# Sequence changes in a nanobody modelled against an Enterobacterales stress protein

The target is a stress protein from Enterobacterales; the sequence used may be a single domain of it. The binder is a nanobody of 113 residues, numbered sequentially along the chain rather than by an antibody scheme.

Target sequence: MIRHILFITPADDASADQIKAVRAAFLCIPQQVEGVVSVEWGVNDSPEGKNAGYTHCVLMTFADEAARQRYLPHPAHDALKFIFRPVLREIIVLDFTLAPEDAAAVTLPGG

Starting binder sequence: DVQLVESGGGLVQPGGSLRLSCAASESISGIKFLAWYRQGPGEQRELVAVISDGGYATYADSVKGRFTISRDNAKNMVYLLMSNLRPEDTAVYYCNRLGHTPWGQGTQVTVSS

Computed backbone of the complex, before any changes:
Amino acid sequence: MIRHILFITPADDASADQIKAVRAAFLCIPQQVEGVVSVEWGVNDSPEGKNAGYTHCVLMTFADEAARQRYLPHPAHDALKFIFRPVLREIIVLDFTLAPEDAAAVTLPGG
Amino acid sequence: DVQLVESGGGLVQPGGSLRLSCAASESISGIKFLAWYRQGPGEQRELVAVISDGGYATYADSVKGRFTISRDNAKNMVYLLMSNLRPEDTAVYYCNRLGHTPWGQGTQVTVSS
Repeated sequence: MIRHILFITPADDASADQIKAVRAAFLCIPQQVEGVVSVEWGVNDSPEGKNAGYTHCVLMTFADEAARQRYLPHPAHDALKFIFRPVLREIIVLDFTLAPEDAAAVTLPGG
Repeated sequence: DVQLVESGGGLVQPGGSLRLSCAASESISGIKFLAWYRQGPGEQRELVAVISDGGYATYADSVKGRFTISRDNAKNMVYLLMSNLRPEDTAVYYCNRLGHTPWGQGTQVTVSS
């Protein structure tokens, strides 16, 4: 599994409808590209104030390297960029490949 | 599947205007993104304009200020109003749901003196 993490900041003049369209474009990706397992959209609500000016996060998960290689040149990715470029001021991307030994978790009662 | 049929292409002189139409076989009101693409001779199909269900429209840099995409959910229609046309706008124009296949026949636009 590969995590593809985007920290984003809308332009100061971005409208609510523009931001809604960007969110919708990201959330459509799993249905359009084989091997994109999930996309999650979030507005920063951390109380620590350490967001470095980024206000939103998108967490995308690829099943494997083949899925990432399929996504990067995919027409759906081009369309996504076409939609978000006029709306987003700042974007940082961090990717990593999840290894089993790099995870620690507890199982919560009831799920 | 929604069928989308393009029409309104033709021969136009440089600087002229043309309106393309796209008729859907089913309701488009639930479709998040509708788009116009074009394919010039020997070129890959490229995205020209996109419109969201909320009315946000965006354009390729090459057509900004000259083309206008619109959608009429009541009539199940998508439009592309093209003005100040240039020879480089010559292409087959396609309407589709963003990121979907298959493609329609398209409508030919030819800009020539």

The site lies on helical parts of the target. Its centre is nonpolar, with the small residues A21, A24, A25 and A79 beside the bulkier F82, I83 and V87. Q18 and Q32 add polar groups.

In the starting model, binder F33 (CDR1) sits against A21, A24, A25 and I83. In CDR2, V50 contacts F82 and I83, T58 contacts F82, and Y56 touches Q18, A21 and V87 while its side chain hydrogen-bonds to the backbone of I83. L98 (CDR3) rests on A79, and its own backbone hydrogen-bonds to Q32. Two framework residues also take part: L47 meets A79 and F82, and A60 meets F82.

All structures here are computed models, and every effect on binding comes from a computed interface score, not from an experiment. Each design is compared with the baseline, meaning the best design so far.

## 1. S52→A

S52 lies in CDR2 of the binder, where it makes only a marginal contact with target A21. This mutation replaces its hydroxyl-bearing side chain with a plain methyl group.

The design scores above the baseline and becomes the new one, so A52 is carried forward. The contact itself looks unchanged, still a light touch on A21, and so does not explain the gain. One possibility is that a nonpolar side chain is simply more at ease beside an alanine.

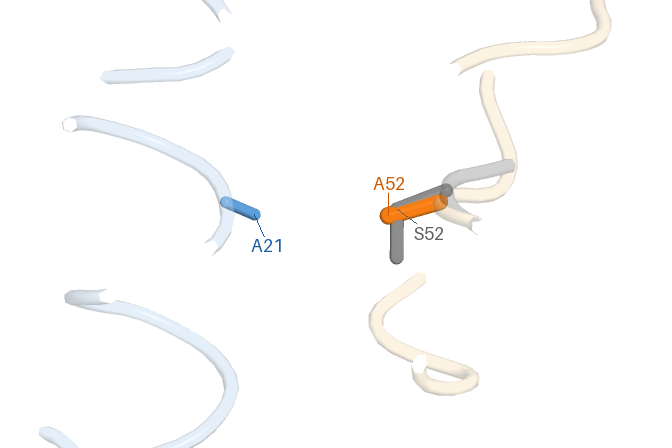
Close-up of S52→A near target residue A21, with the old side chain in gray, the new one in orange and the target in blue. These views use one predicted model apiece and draw its polar contacts as dashes; a bond that most other predictions lack is treated as absent in the text.

## 2. F33→G

F33, in CDR1, fills a space lined by target residues A21, A24, A25 and I83. Glycine has no side chain to put there.

The mutation is predicted to be very harmful, and the baseline stands. The model no longer places the binder reliably, so no new contacts can be read from it. The likely reason is the loss of a large nonpolar side chain from a nonpolar surface.

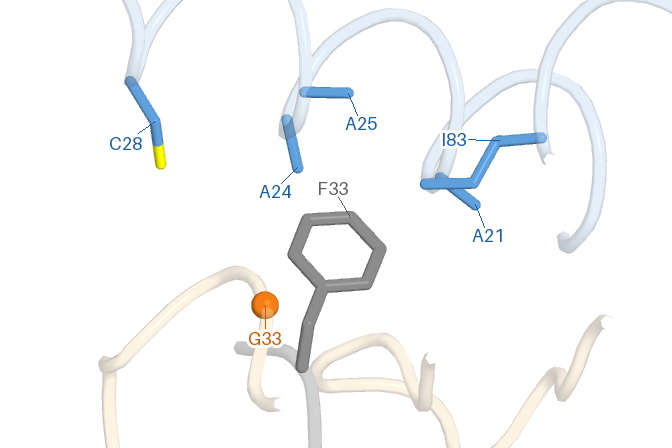
Close-up of F33→G with target residues A21, A24, A25, C28 and I83.

## 3. F33→Y, Y56→L and L98→I

Three mutations arrive together. F33 has the contacts just described. Y56 touches Q18, A21 and V87 and hydrogen-bonds through its side chain to the backbone of I83. L98 leans on A79 and I83.

The design scores far below the baseline, which is kept. Y33 now hydrogen-bonds to the backbone of A21 and A25 but retains nonpolar contact only with A25 and I83. L56 reaches only Q18, and I98 only A79. The new hydrogen bonds apparently do not make up for the contacts lost, though the three mutations cannot be separated here.

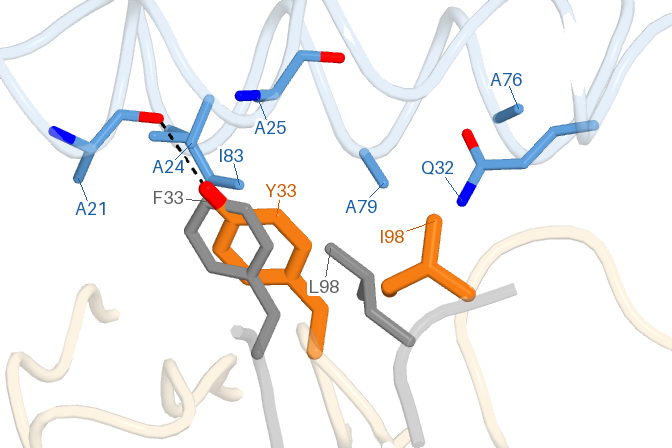
Close-up of F33→Y and L98→I with target residues A21, A24, A25, Q32, A76, A79 and I83.

## 4. F33→Y, G54→A and Y59→N

The same tyrosine returns at position 33, now with two CDR2 mutations. G54 makes slight contact with target D17, and Y59 with F82.

A large predicted loss follows, and the baseline does not change. The binder has no dependable placement in this model, so the contacts cannot show which mutation matters. Adding a polar hydroxyl to the ring at 33, where the surroundings are mostly nonpolar, is one plausible contributor.

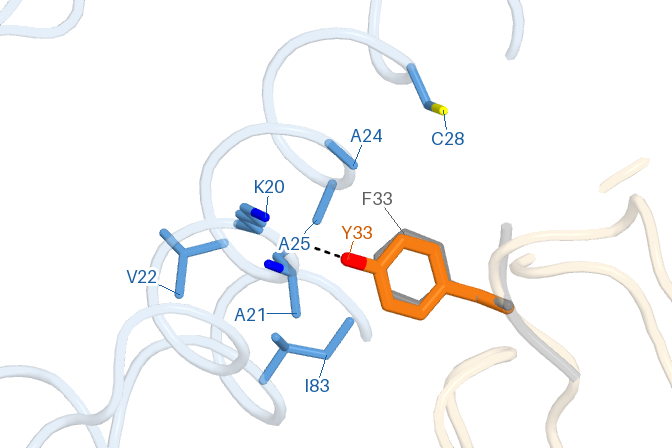
Close-up of F33→Y with target residues K20, A21, V22, A24, A25, C28 and I83.

## 5. F33→M, Y56→T and T58→D

Methionine is nonpolar but lacks an aromatic ring. Threonine at 56 is much smaller than the tyrosine it replaces. At 58, where threonine rests on F82, aspartate introduces a negative charge.

This combination is predicted to be strongly harmful, leaving the baseline as it was. Again the modelled pose is too uncertain to yield contacts. A charge facing the ring of F82 is a reasonable suspect, but so is the loss of either aromatic side chain.

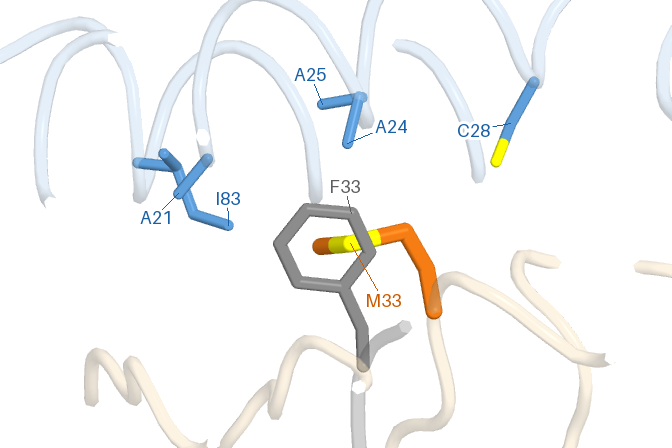
Close-up of F33→M with target residues A21, A24, A25, C28 and I83.

## 6. A57→T, G99→L and H100→K

None of these three binder residues, A57 in CDR2 or G99 and H100 in CDR3, holds a steady contact with the target.

The design scores above the baseline, and all three mutations are carried forward. L99 now lies against P75 and A76, K100 comes lightly near Q31 and Q32, and T57 still has no steady partner. The added nonpolar contact from L99 probably helps, although nothing here isolates it from the other two.

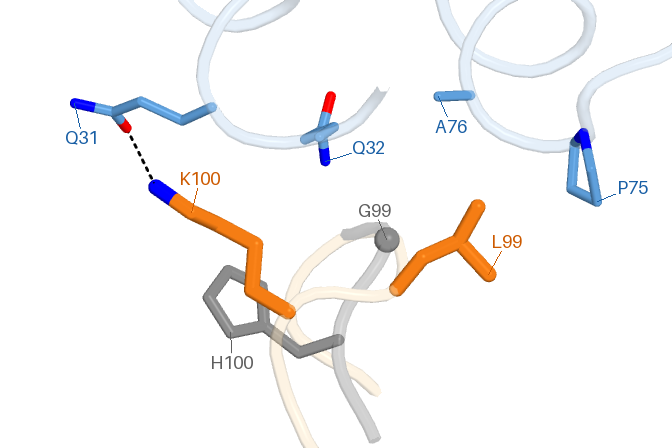
Close-up of G99→L and H100→K with target residues Q31, Q32, P75 and A76.

## 7. T57→A, T58→V and L99→V

This design puts alanine back at 57, swaps the threonine that touches F82 for valine, and shortens L99, which contacts P75 and A76.

The score is about level with the baseline, so the set is predicted to be harmless, and the baseline is retained with T57, T58 and L99. V58 touches I83 and P86 as well as F82, while V99 leaves P75 and A76 for Q32. Nonpolar contact gained at 58 may offset what is lost at 99.

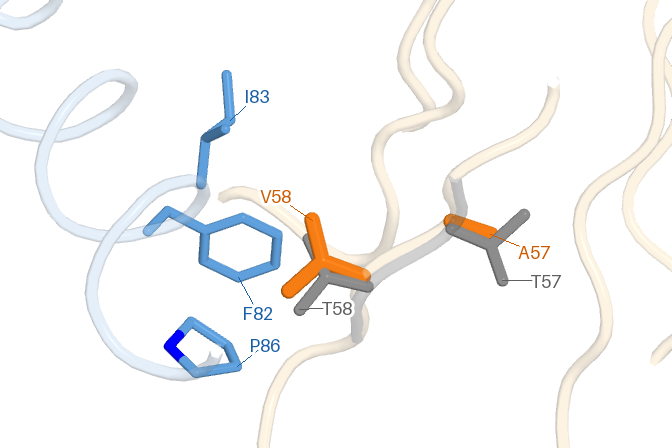
Close-up of T58→V and T57→A with target residues F82, I83 and P86.

## 8. V50→G

V50, in CDR2, presses its compact branched side chain against target F82 and I83. Glycine removes that side chain.

The predicted loss is large, and V50 remains in the baseline. The model offers no trustworthy pose for the variant. With this mutation made alone, the effect can be assigned to position 50, probably because nonpolar contact with F82 and I83 disappears.

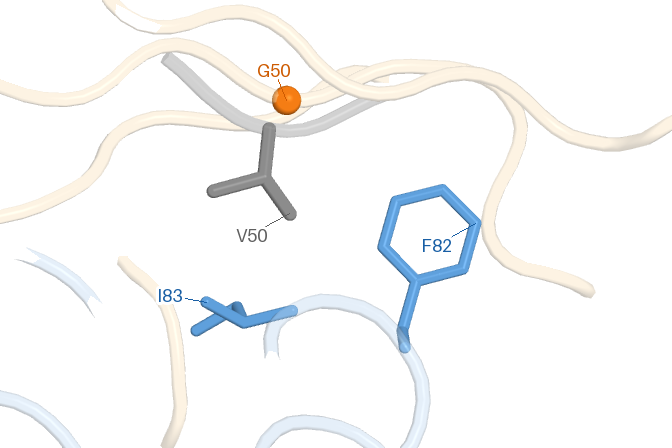
Close-up of V50→G with target residues F82 and I83.

## 9. T58→F

T58 contacts F82. Phenylalanine is also nonpolar and could in principle stack with that ring, but it is far bulkier than threonine.

It scores far below the baseline, which keeps T58. The binder's placement becomes unreliable, so no replacement contacts can be described. Size is the likely problem, since the smaller nonpolar valine was tolerated here in company with other mutations.

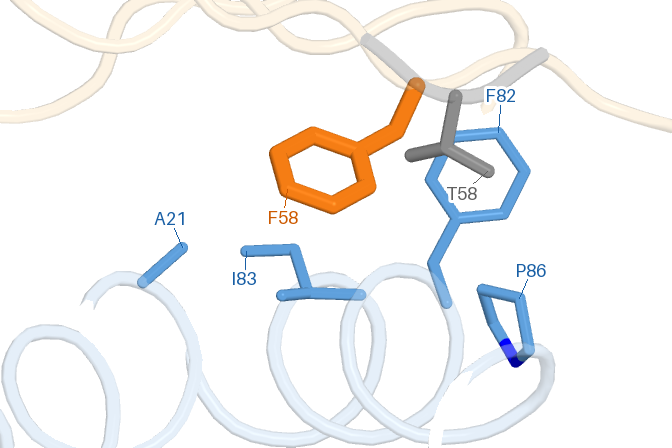
Close-up of T58→F with target residues A21, F82, I83 and P86.

## 10. I31→S, K32→P and T58→P

In CDR1, I31 has no steady target contact and K32 only grazes A24. In CDR2, T58 rests on F82, and proline offers a compact nonpolar alternative.

Taken together, the mutations bring a predicted gain, and S31, P32 and P58 join the baseline. P58 keeps the contact with F82, whereas neither S31 nor P32 has a steady one. Elsewhere, the unchanged K100 now contacts C28. Proline's restricted backbone may steady the loops, but the contacts do not show which mutation is responsible.

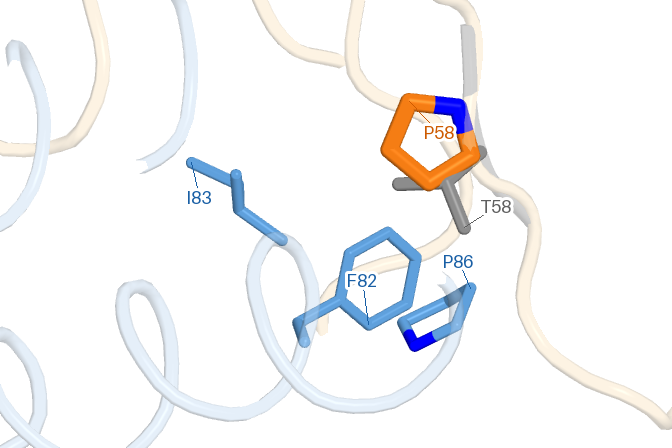
Close-up of T58→P with target residues F82, I83 and P86.

## 11. F33→T, G54→Q and P58→I

Here F33 gives way to a small, partly polar threonine. G54, lightly touching D17, gains a long polar side chain, and P58, resting on F82, becomes isoleucine.

The outcome is a large predicted loss, and the baseline is unchanged. No contact can be read with confidence. Threonine cannot cover the surface that F33 covers, which may account for part of the drop.

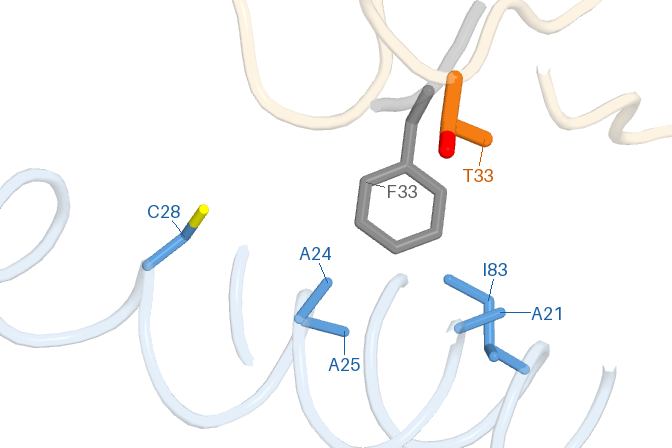
Close-up of F33→T with target residues A21, A24, A25, C28 and I83.

## 12. F33→V, G54→F and P58→E

Valine keeps position 33 nonpolar but makes it much smaller. Phenylalanine adds bulk at 54, near D17, and glutamate places a negative charge at 58, beside F82.

This set is predicted to be severely harmful, so none of it is adopted. The model leaves the binder's position unresolved. The lost ring at 33, the bulk at 54 and the charge at 58 could each contribute.

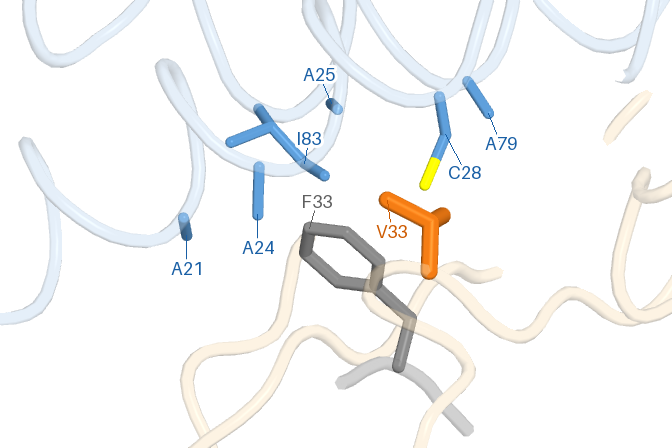
Close-up of F33→V with target residues A21, A24, A25, C28, A79 and I83.

## 13. G54→R, Y56→T and L98→F

G54 still only brushes D17. Y56 now contacts Q18, A21, I83 and V87, and keeps its side-chain hydrogen bond to the backbone of I83. L98 touches A79 and hydrogen-bonds to Q32 through its own backbone.

The design falls far below the baseline, which holds. Its pose is not reliable enough to show new contacts. Arginine's positive charge might be expected to suit nearby D17, yet any such benefit does not rescue the set; losing the tyrosine ring at 56 is one likely cost.

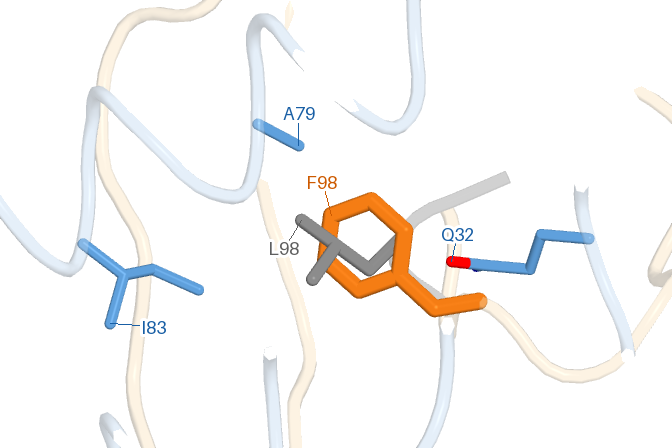
Close-up of L98→F, laid onto the earlier design's pose, with target residues Q32, A79 and I83.

## 14. Y56→Q, Y59→W and K100→W

Glutamine at 56 retains polarity but not the aromatic ring. Y59, which lightly touches F82, and K100, which contacts C28, both become the larger tryptophan.

Another large predicted loss results, and the baseline stays put. The model does not settle on a clear binding arrangement. A polar group alone may be a poor substitute for Y56, though the two tryptophans could also be to blame.

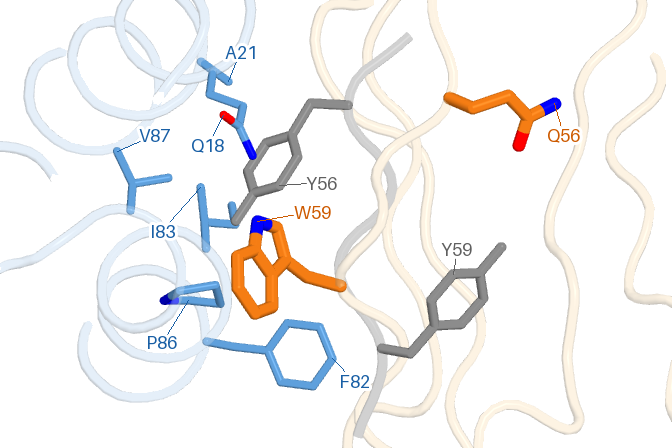
Close-up of Y56→Q and Y59→W, laid onto the earlier design's pose, with target residues Q18, A21, F82, I83, P86 and V87.

## 15. D53→P, Y56→G and L98→Y

D53 lies close to K20, though with little contact. Proline removes its negative charge, glycine strips position 56 of its side chain, and tyrosine puts a bulky ring at 98 in place of the leucine beside A79.

The combination is predicted to be very harmful, and the baseline survives intact. No firm contacts emerge from the model. Loss of everything the Y56 side chain provides is a sufficient-looking explanation, but not an isolated one.

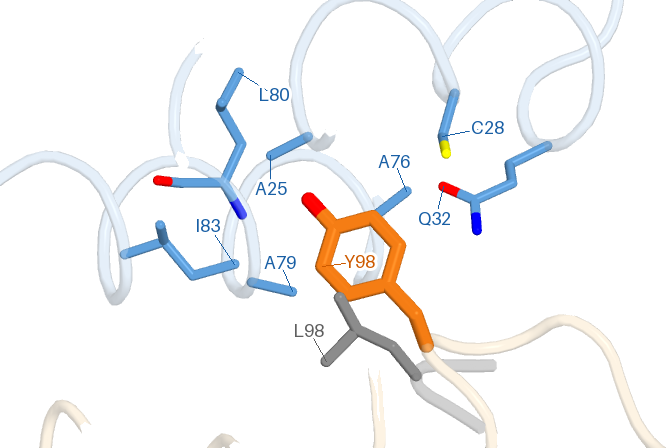
Close-up of L98→Y with target residues A25, C28, Q32, A76, A79, L80 and I83.

## 16. Y56→L

This mutation tests position 56 by itself. Leucine is nonpolar like much of the surface, but it has neither tyrosine's ring nor its hydroxyl.

It scores far below the baseline, which therefore keeps Y56. L56 touches P86 and V87, and the contacts with Q18, A21 and I83 go, along with the hydrogen bond to the I83 backbone. The backbone of G54 gains a hydrogen bond to Q18, evidently not enough to compensate. Tyrosine's mix of aromatic surface and polar hydroxyl appears to matter here.

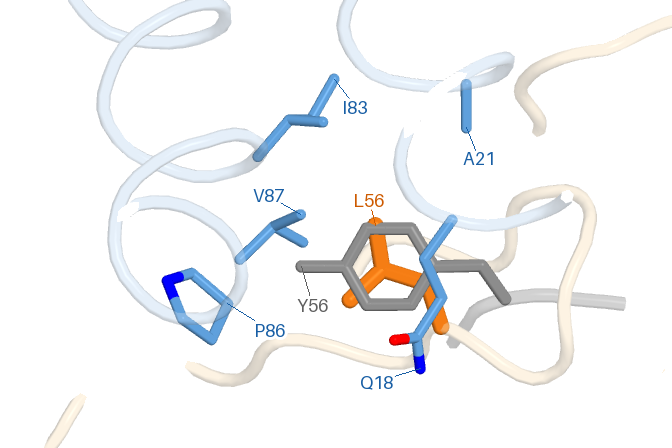
Close-up of Y56→L with target residues Q18, A21, I83, P86 and V87.

## The best design

The best design overall is design 10, which scores far above the starting binder. It carries S31, P32, A52, T57, P58, L99 and K100.

Final binder sequence: DVQLVESGGGLVQPGGSLRLSCAASESISGSPFLAWYRQGPGEQRELVAVIADGGYTPYADSVKGRFTISRDNAKNMVYLLMSNLRPEDTAVYYCNRLLKTPWGQGTQVTVSS

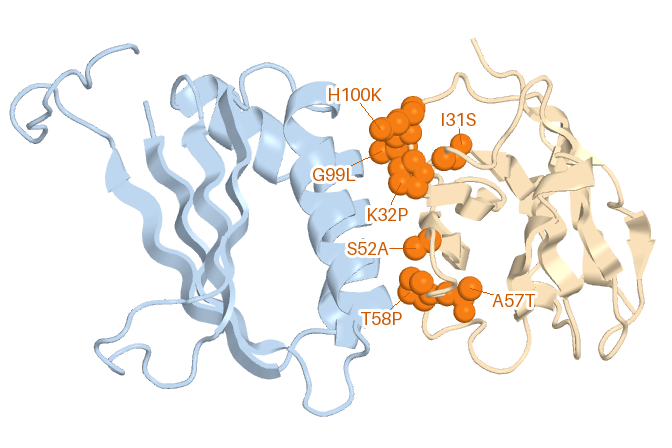
The whole final complex, with the target in pale blue, the binder in pale orange and the side chains that differ from the start as orange spheres.

## What this target wants from a binder

The predictions favor a mostly nonpolar binder surface with one well-placed tyrosine. Position 33 calls for phenylalanine against A21, A24, A25 and I83. Glycine alone is very harmful there, while tyrosine, methionine, threonine and valine fail only in company, so their individual costs remain uncertain. V50 should keep a side chain for F82 and I83; only glycine has been tried in its place.

Y56 is best kept. Leucine fails on its own, and threonine, glutamine and glycine all appear in losing sets. At 58, a compact residue against F82 is favored: proline belongs to an improved set and valine to a neutral one, whereas phenylalanine alone is very harmful. Aspartate, glutamate and isoleucine occur only in losing combinations, so charge is a reasonable thing to avoid there, but not a proven one.

Alanine at 52 is a gain by itself. Leucine at 99 and lysine at 100 extend the contact towards P75, A76 and C28, with their separate contributions unknown. L98 is best left alone for now, since each replacement came with a change at Y56. Substitutions at G54 also appear only in losing sets, which advises caution without settling the matter. L47 and A60 contact the target too, but remain untested.